Engineer: The target is a universal stress protein from Syntrophobacteraceae: MIQRILVAFRFSQAAMAALKMAAHLARVHGARLQVFHALDYRLLHPQTPDERVLQMTREAEERFTRECRPLLEGVWHYGFNCWEADPAVEVVKLAEETRADLVVVGCHQVGDRPGITRLGMIGITIAQTAPCSVLLVPCPREPKEASSP

The starting antibody Fv, numbered sequentially along each chain, is: VH: DVQLQESGPSLVKPSQTLSLTCSVTGDSISEAFWSWIRKFPGNRLEYMGFVAPTGTAIYNPSLKSRISITRDTSKNQYYLDLNSVTTEDTATYYCANYGLSYWGQGTLVTVSA VL: DIVLTQSPATLSVTPGNSVSLSCRASQSILKQLHWYQQKSHESPRLLIKYASRRTSGIPSRFSGSGSGTDFTLSINSVETEDFGMYFCQQSLKSLKTFGGGTKLEIK

Modelled complex:
Amino acid sequence: MIQRILVAFRFSQAAMAALKMAAHLARVHGARLQVFHALDYRLLHPQTPDERVLQMTREAEERFTRECRPLLEGVWHYGFNCWEADPAVEVVKLAEETRADLVVVGCHQVGDRPGITRLGMIGITIAQTAPCSVLLVPCPREPKEASSP
Amino acid sequence: DVQLQESGPSLVKPSQTLSLTCSVTGDSISEAFWSWIRKFPGNRLEYMGFVAPTGTAIYNPSLKSRISITRDTSKNQYYLDLNSVTTEDTATYYCANYGLSYWGQGTLVTVSA
Amino acid sequence: DIVLTQSPATLSVTPGNSVSLSCRASQSILKQLHWYQQKSHESPRLLIKYASRRTSGIPSRFSGSGSGTDFTLSINSVETEDFGMYFCQQSLKSLKTFGGGTKLEIK
């Protein structure tokens, strides 16, 4: 039974597709939905002060409310968490710690690749080490473009 | 910002249940993870376990049959119950957030006859 | 269980001198290692997270390094307020573990 769904989330088109799928499954199963966005500690400047990291967390929470909450209408219970972490390690730990039945991860294709689904190292690690089923959600090819964390 | 405060008895008799409360202010406990840690005489720290936003808890295996961590989101509190205590459970008990960046001040609990 | 071994158990130092504290993990924990200070009658204080990232309000004389199994906390020009206990803690697994501690005391 799917009762607890964890989404490994970034603010990207691939992750939005994953979130939509996770929300659908949560509605169908009456499942709790937990969304986790890691501020990857490896991408932060070593001198980034904790106050800035806290601000980034608040900005992510506000952005989630603005951009993602409309997708979650009808989901019985959902939460959003964001903190500094190693993304793959933390998602796997959170899946265990929340006793998730399903982890949902987005994947995408980049224009110059071999033409198959791109599951980055974070997604590969999650799929190989998660304590539960992992659902990979593809999204349409997108143009190469930088996006916010 | 976030503040945690332990409360409960300072003296417990062997075989009784040690019960502590952590009161959290400055943030809601409902969407976060909350921990209990203890420090023995001799400065050894032991992570006891935590409660997740789902209400589920995970415990240190050394305590699994004796420990319960629960919460009451309406009171913004979470709790530690440790059953069948012995003098070896004498320690300072701390509540803390998931990342162990916010700690309560600690409460010394002595287990003696 | 991931065992963290701290050395030395006690370190005596004259204020103004620099010291290094060691933490060794029984298996690789990547950079999932954090350092805490605990002074007498106080709660533990998070100093360094992810091996090297100083938390807010921690003086620049504190620094951390290492990855895998070997980690070091360095204190450049120790001040009298720095005396106390220092613990390392791993977060690779949900069952967090602490090292046995290093006591930093005045020589």

Analyst: All structures and binding changes here are computed predictions, not measurements.

Engineer: With H: and L: marking the heavy and light chains, and target residues unprefixed, what does L:R53Q do?

Analyst: L:Arg53 in CDR-L2 forms salt bridges with Asp50 and Glu84 and hydrogen-bonds to the Thr48 backbone. The substitution is expected to hurt. Glutamine only grazes Tyr41 and Pro46, probably giving up charge pairing with little packing in return.

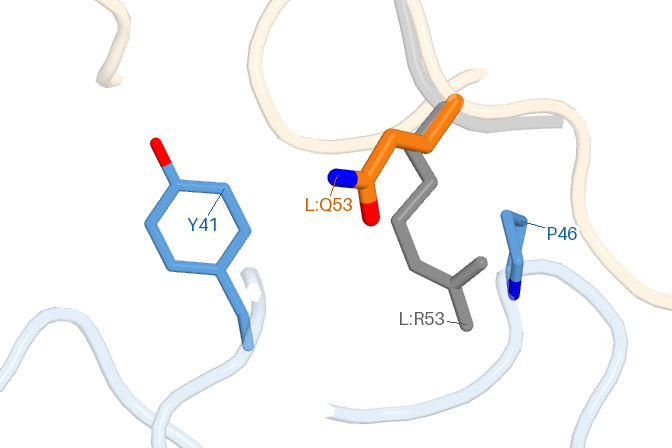
L:R53Q is shown near Tyr41 and Pro46, with the old side chain overlaid in gray, the new one orange and target residues blue. Dashes in these pictures mark polar contacts in a single prediction; only those that persist from model to model count as bonds in the text.

Engineer: What about H:F50H/L:S94E?

Analyst: H:Phe50 in CDR-H2 rests against Glu97, while L:Ser94 in CDR-L3 hydrogen-bonds to Glu96 and Glu97. This pair is expected to hurt. Histidine gains a hydrogen bond to Glu97, but the new glutamate sits beside that same acid, and H:Tyr98 loses its hold there. Repulsion is plausible, though neither substitution is isolated.

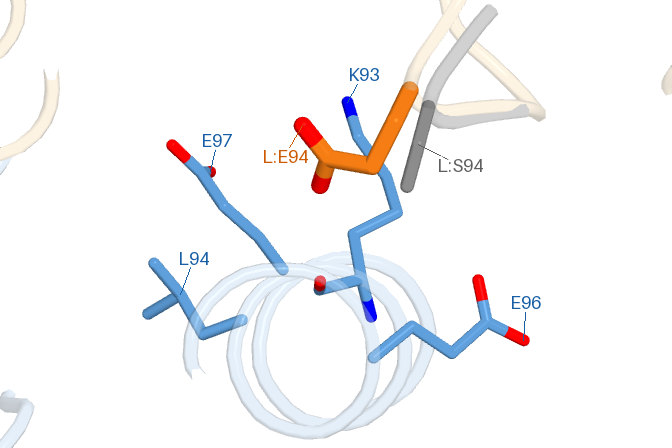
L:S94E appears with Lys93, Leu94, Glu96 and Glu97.

Engineer: And L:K49H, in the framework?

Analyst: L:Lys49 pairs with both Asp50 and Glu84. Histidine is expected to hurt, so the start remains the running best. One hydrogen bond to Glu84 replaces those salt bridges, and L:Arg53 loses Asp50. A shorter, mostly neutral side chain probably suits this acidic patch less well.

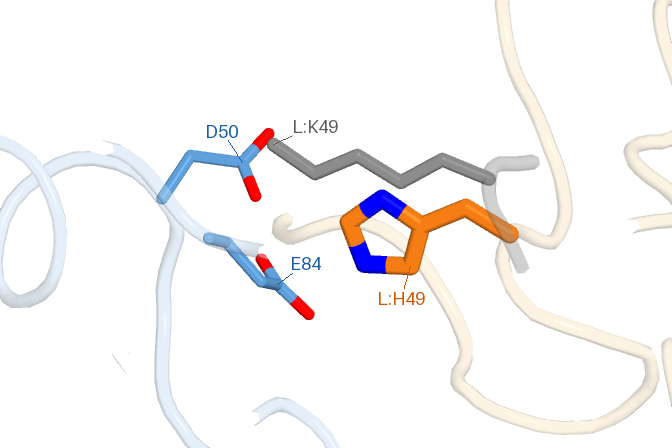
L:K49H is drawn beside Asp50 and Glu84.

Engineer: How does H:T54F fare?

Analyst: H:Thr54 in CDR-H2 hardly reaches Arg4 and Thr98. Phenylalanine is expected to help, and this variant becomes the running best. The ring lies against Arg32 and His77, likely covering strand surface that threonine leaves unused.

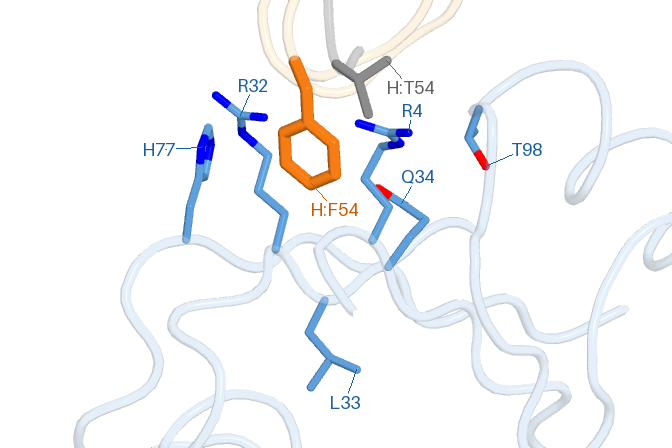
H:T54F is shown among Arg4, Arg32, His77 and Thr98.

Engineer: What happens with H:G99Q/L:T55R?

Analyst: H:Gly99 in CDR-H3 has no consistent contact, and L:Thr55 in CDR-L2 just brushes Asp50. Together the substitutions are expected to help, and both carry forward. Glutamine settles against Trp83, while arginine still only brushes Asp50. Added packing and positive charge near an acid may both contribute, but their shares are unknown.

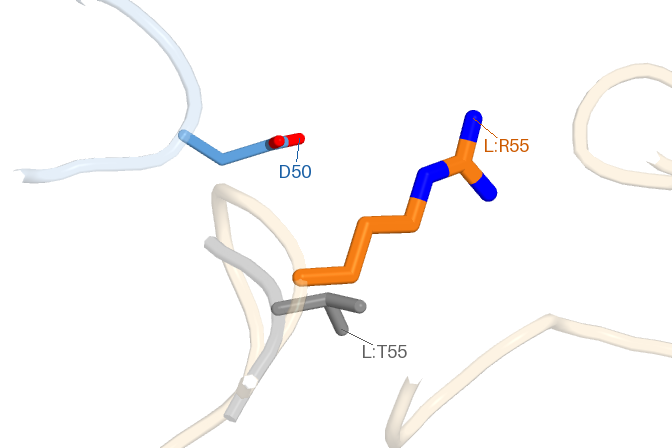
L:T55R appears next to Asp50.

Engineer: What about H:Y98I/L:Y50N?

Analyst: H:Tyr98 in CDR-H3 contacts Trp83 and hydrogen-bonds to Glu97. L:Tyr50 in CDR-L2 lies against Tyr41, Glu84 and Ala85, bonding to the Glu84 backbone. Replacing both is expected to hurt. Isoleucine scarcely reaches its neighbors, and asparagine retains only Tyr41. The smaller residues probably cannot match tyrosine's combination of broad ring and outlying hydroxyl.

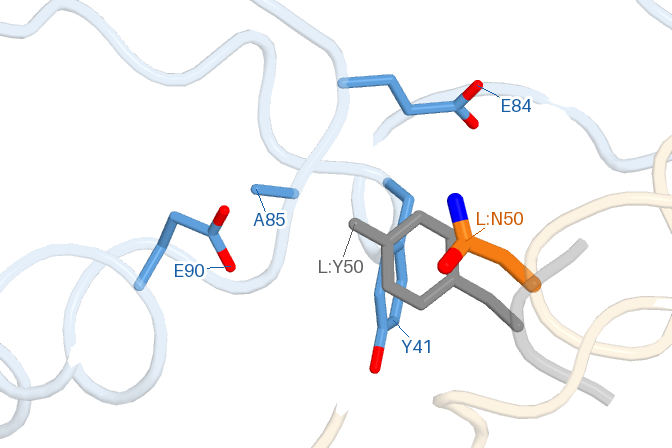
L:Y50N is drawn with Tyr41, Glu84 and Ala85.

Engineer: What does the charge reversal H:E31R do?

Analyst: In the running best, H:Glu31 of CDR-H1 pairs with Arg69, touches Gly79, and hydrogen-bonds to the Phe80 backbone and Asn81. Little change is expected, and the variant is set aside. Arginine finds Glu61 instead and keeps the Asn81 bond through its own backbone, so the exchange may balance out.

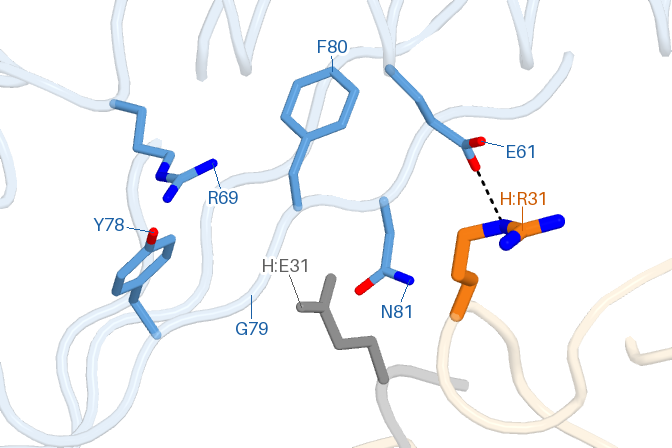
H:E31R is shown with Glu61, Arg69, Phe80 and Asn81.

Engineer: And L:S56T?

Analyst: L:Ser56 in CDR-L2 touches and hydrogen-bonds to Asp50 and Glu51. Threonine is expected neither to help nor to hurt, so serine stays. The new residue contacts Asp50 and bonds to the Glu51 backbone, apparently doing a similar job.

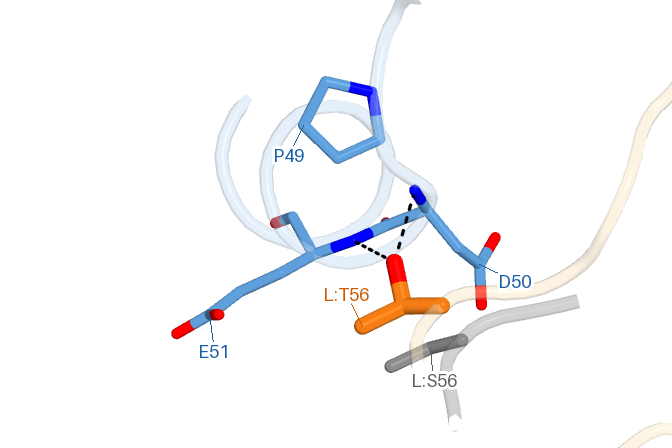
L:S56T appears beside Pro49, Asp50 and Glu51.

Engineer: How about H:E31R/H:I58N?

Analyst: H:Glu31 has the contacts just described, and H:Ile58 in CDR-H2 leans on Glu97. The combination is expected to help and becomes the running best. Arginine retains only the Asn81 bond. Asparagine keeps the packing and adds a hydrogen bond to the Glu97 backbone, while L:Arg53 gains backbone bonds to His45 and Pro46. Since H:E31R alone is neutral, the benefit likely comes from asparagine, by itself or together with arginine.

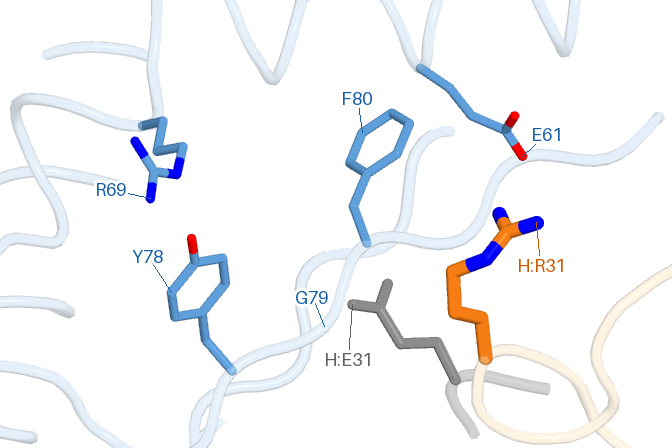
H:E31R is drawn near Glu61, Arg69, Gly79 and Phe80.

Engineer: What comes of H:P53F/L:K31D?

Analyst: H:Pro53 in CDR-H2 skims Gln34 and Asn81, and L:Lys31 in CDR-L1 now skims Tyr41. The expected effect is negligible, and neither substitution is kept. Phenylalanine meets Gln34, Tyr78 and Gly79, while aspartate bonds to Tyr41 and pairs with Arg42. Aspartate's closeness to Asp86 and reduced H:Phe33 packing may offset those gains.

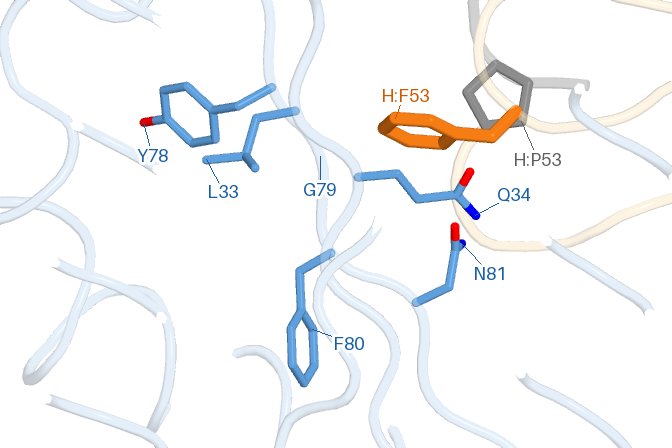
H:P53F is shown with Gln34, Tyr78, Gly79 and Asn81.

Engineer: And H:P53F/L:R53I?

Analyst: The proline makes little contact, whereas L:Arg53 touches Leu44, pairs with Glu84 and bonds to the His45 and Pro46 backbones. Binding is expected to stay level, so the running best stands. Phenylalanine contacts Gln34 and Thr98, and isoleucine rests on Tyr41 and Pro46. Packing from either may compensate for the lost arginine in a way the earlier glutamine does not.

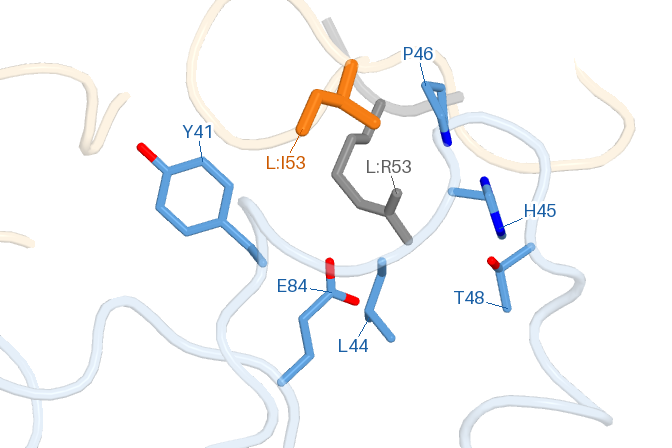
L:R53I appears among Tyr41, Leu44, His45, Pro46 and Glu84.

Engineer: What does H:F33W do?

Analyst: H:Phe33 in CDR-H1 sits against Asn81, Trp83, Leu94 and Thr98. No real difference is expected, and phenylalanine stays. Tryptophan hydrogen-bonds to Asn81 and keeps the other three contacts, suggesting that either ring covers this patch adequately.

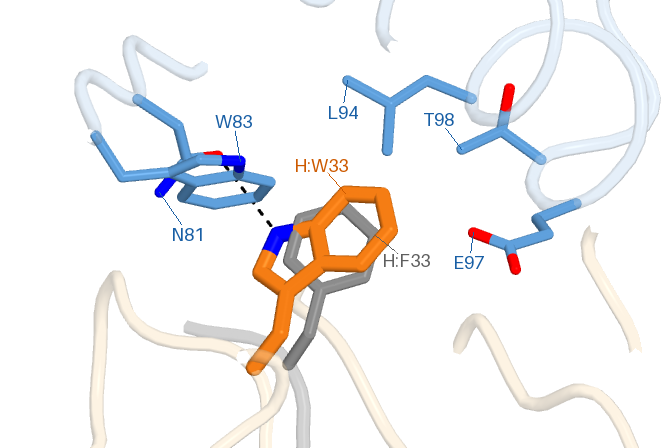
H:F33W is drawn with Asn81, Trp83, Leu94 and Thr98.

Engineer: How does L:Q32S/L:K93R fare?

Analyst: L:Gln32 in CDR-L1 touches Val89, and L:Lys93 in CDR-L3 only grazes the target's Lys93. This variant is expected to be neutral and is not kept. Serine has no stable contact, and arginine remains peripheral. The Val89 contact may therefore contribute little.

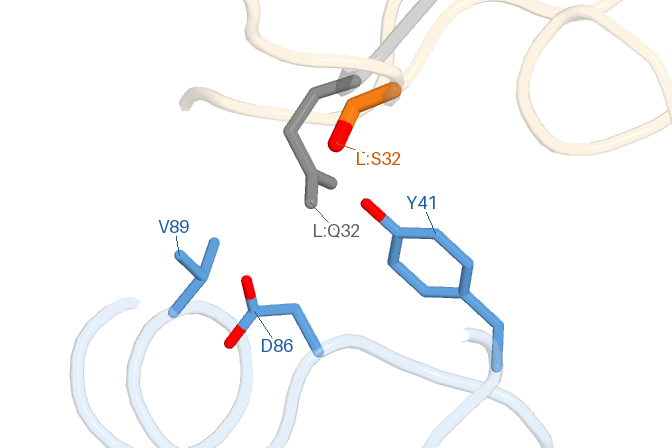
L:Q32S is shown near Tyr41, Asp86 and Val89.

Engineer: What about H:R31K/L:S56L?

Analyst: H:Arg31 bonds to Asn81 through its backbone, and L:Ser56 now rests on Pro49. The pair is expected to leave binding much the same and is dropped. Lysine preserves the backbone bond, and leucine lies against Asp50 and Glu51. Both positions seem tolerant of different side chains.

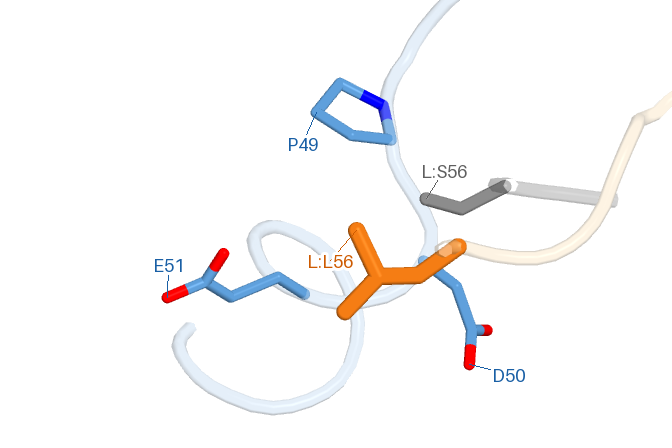
L:S56L appears with Pro49, Asp50 and Glu51.

Engineer: Which design is best overall?

Analyst: The one carrying H:E31R/H:T54F/H:I58N/H:G99Q/L:T55R. It is predicted to bind far better than the start, with a confidently modelled interface in which L:Arg55 forms a salt bridge with Asp50. Its sequence is: VH: DVQLQESGPSLVKPSQTLSLTCSVTGDSISRAFWSWIRKFPGNRLEYMGFVAPFGTANYNPSLKSRISITRDTSKNQYYLDLNSVTTEDTATYYCANYQLSYWGQGTLVTVSA VL: DIVLTQSPATLSVTPGNSVSLSCRASQSILKQLHWYQQKSHESPRLLIKYASRRRSGIPSRFSGSGSGTDFTLSINSVETEDFGMYFCQQSLKSLKTFGGGTKLEIK

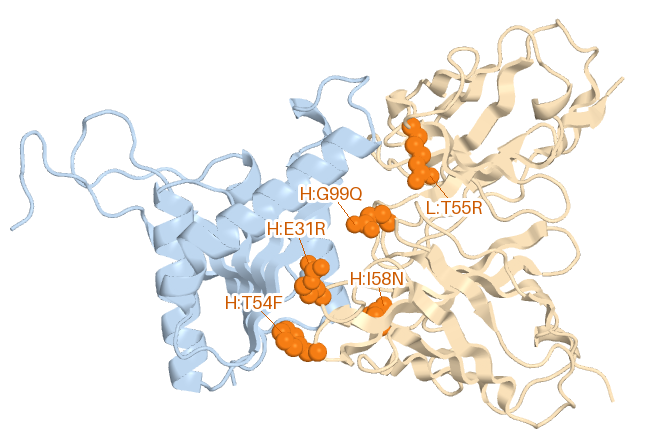
The whole final complex shows the target in pale blue, the binder in pale orange and the substituted side chains as orange spheres.

Engineer: What does this target want from a binder?

Analyst: The predictions favor aromatic rings over its strands and adjoining helices: H:Phe33 and H:Tyr98 around Trp83, H:Phe54 on Arg32 and His77, H:Phe50 on Glu97, and L:Tyr50 on Tyr41 and Glu84. They also favor positive residues at L:49, L:53 and L:55, facing Asp50 and Glu84, although packing may stand in at L:53. Neutral polar residues suit H:58 and L:94 near Glu97, and H:99 beside Trp83. Several of these preferences rest on paired substitutions and are less certain.

H:31 and L:56 appear permissive. The predictions argue against shrinking both tyrosines, placing an acid beside Glu97, or removing a positive charge from the Asp50 and Glu84 patch without compensating contacts.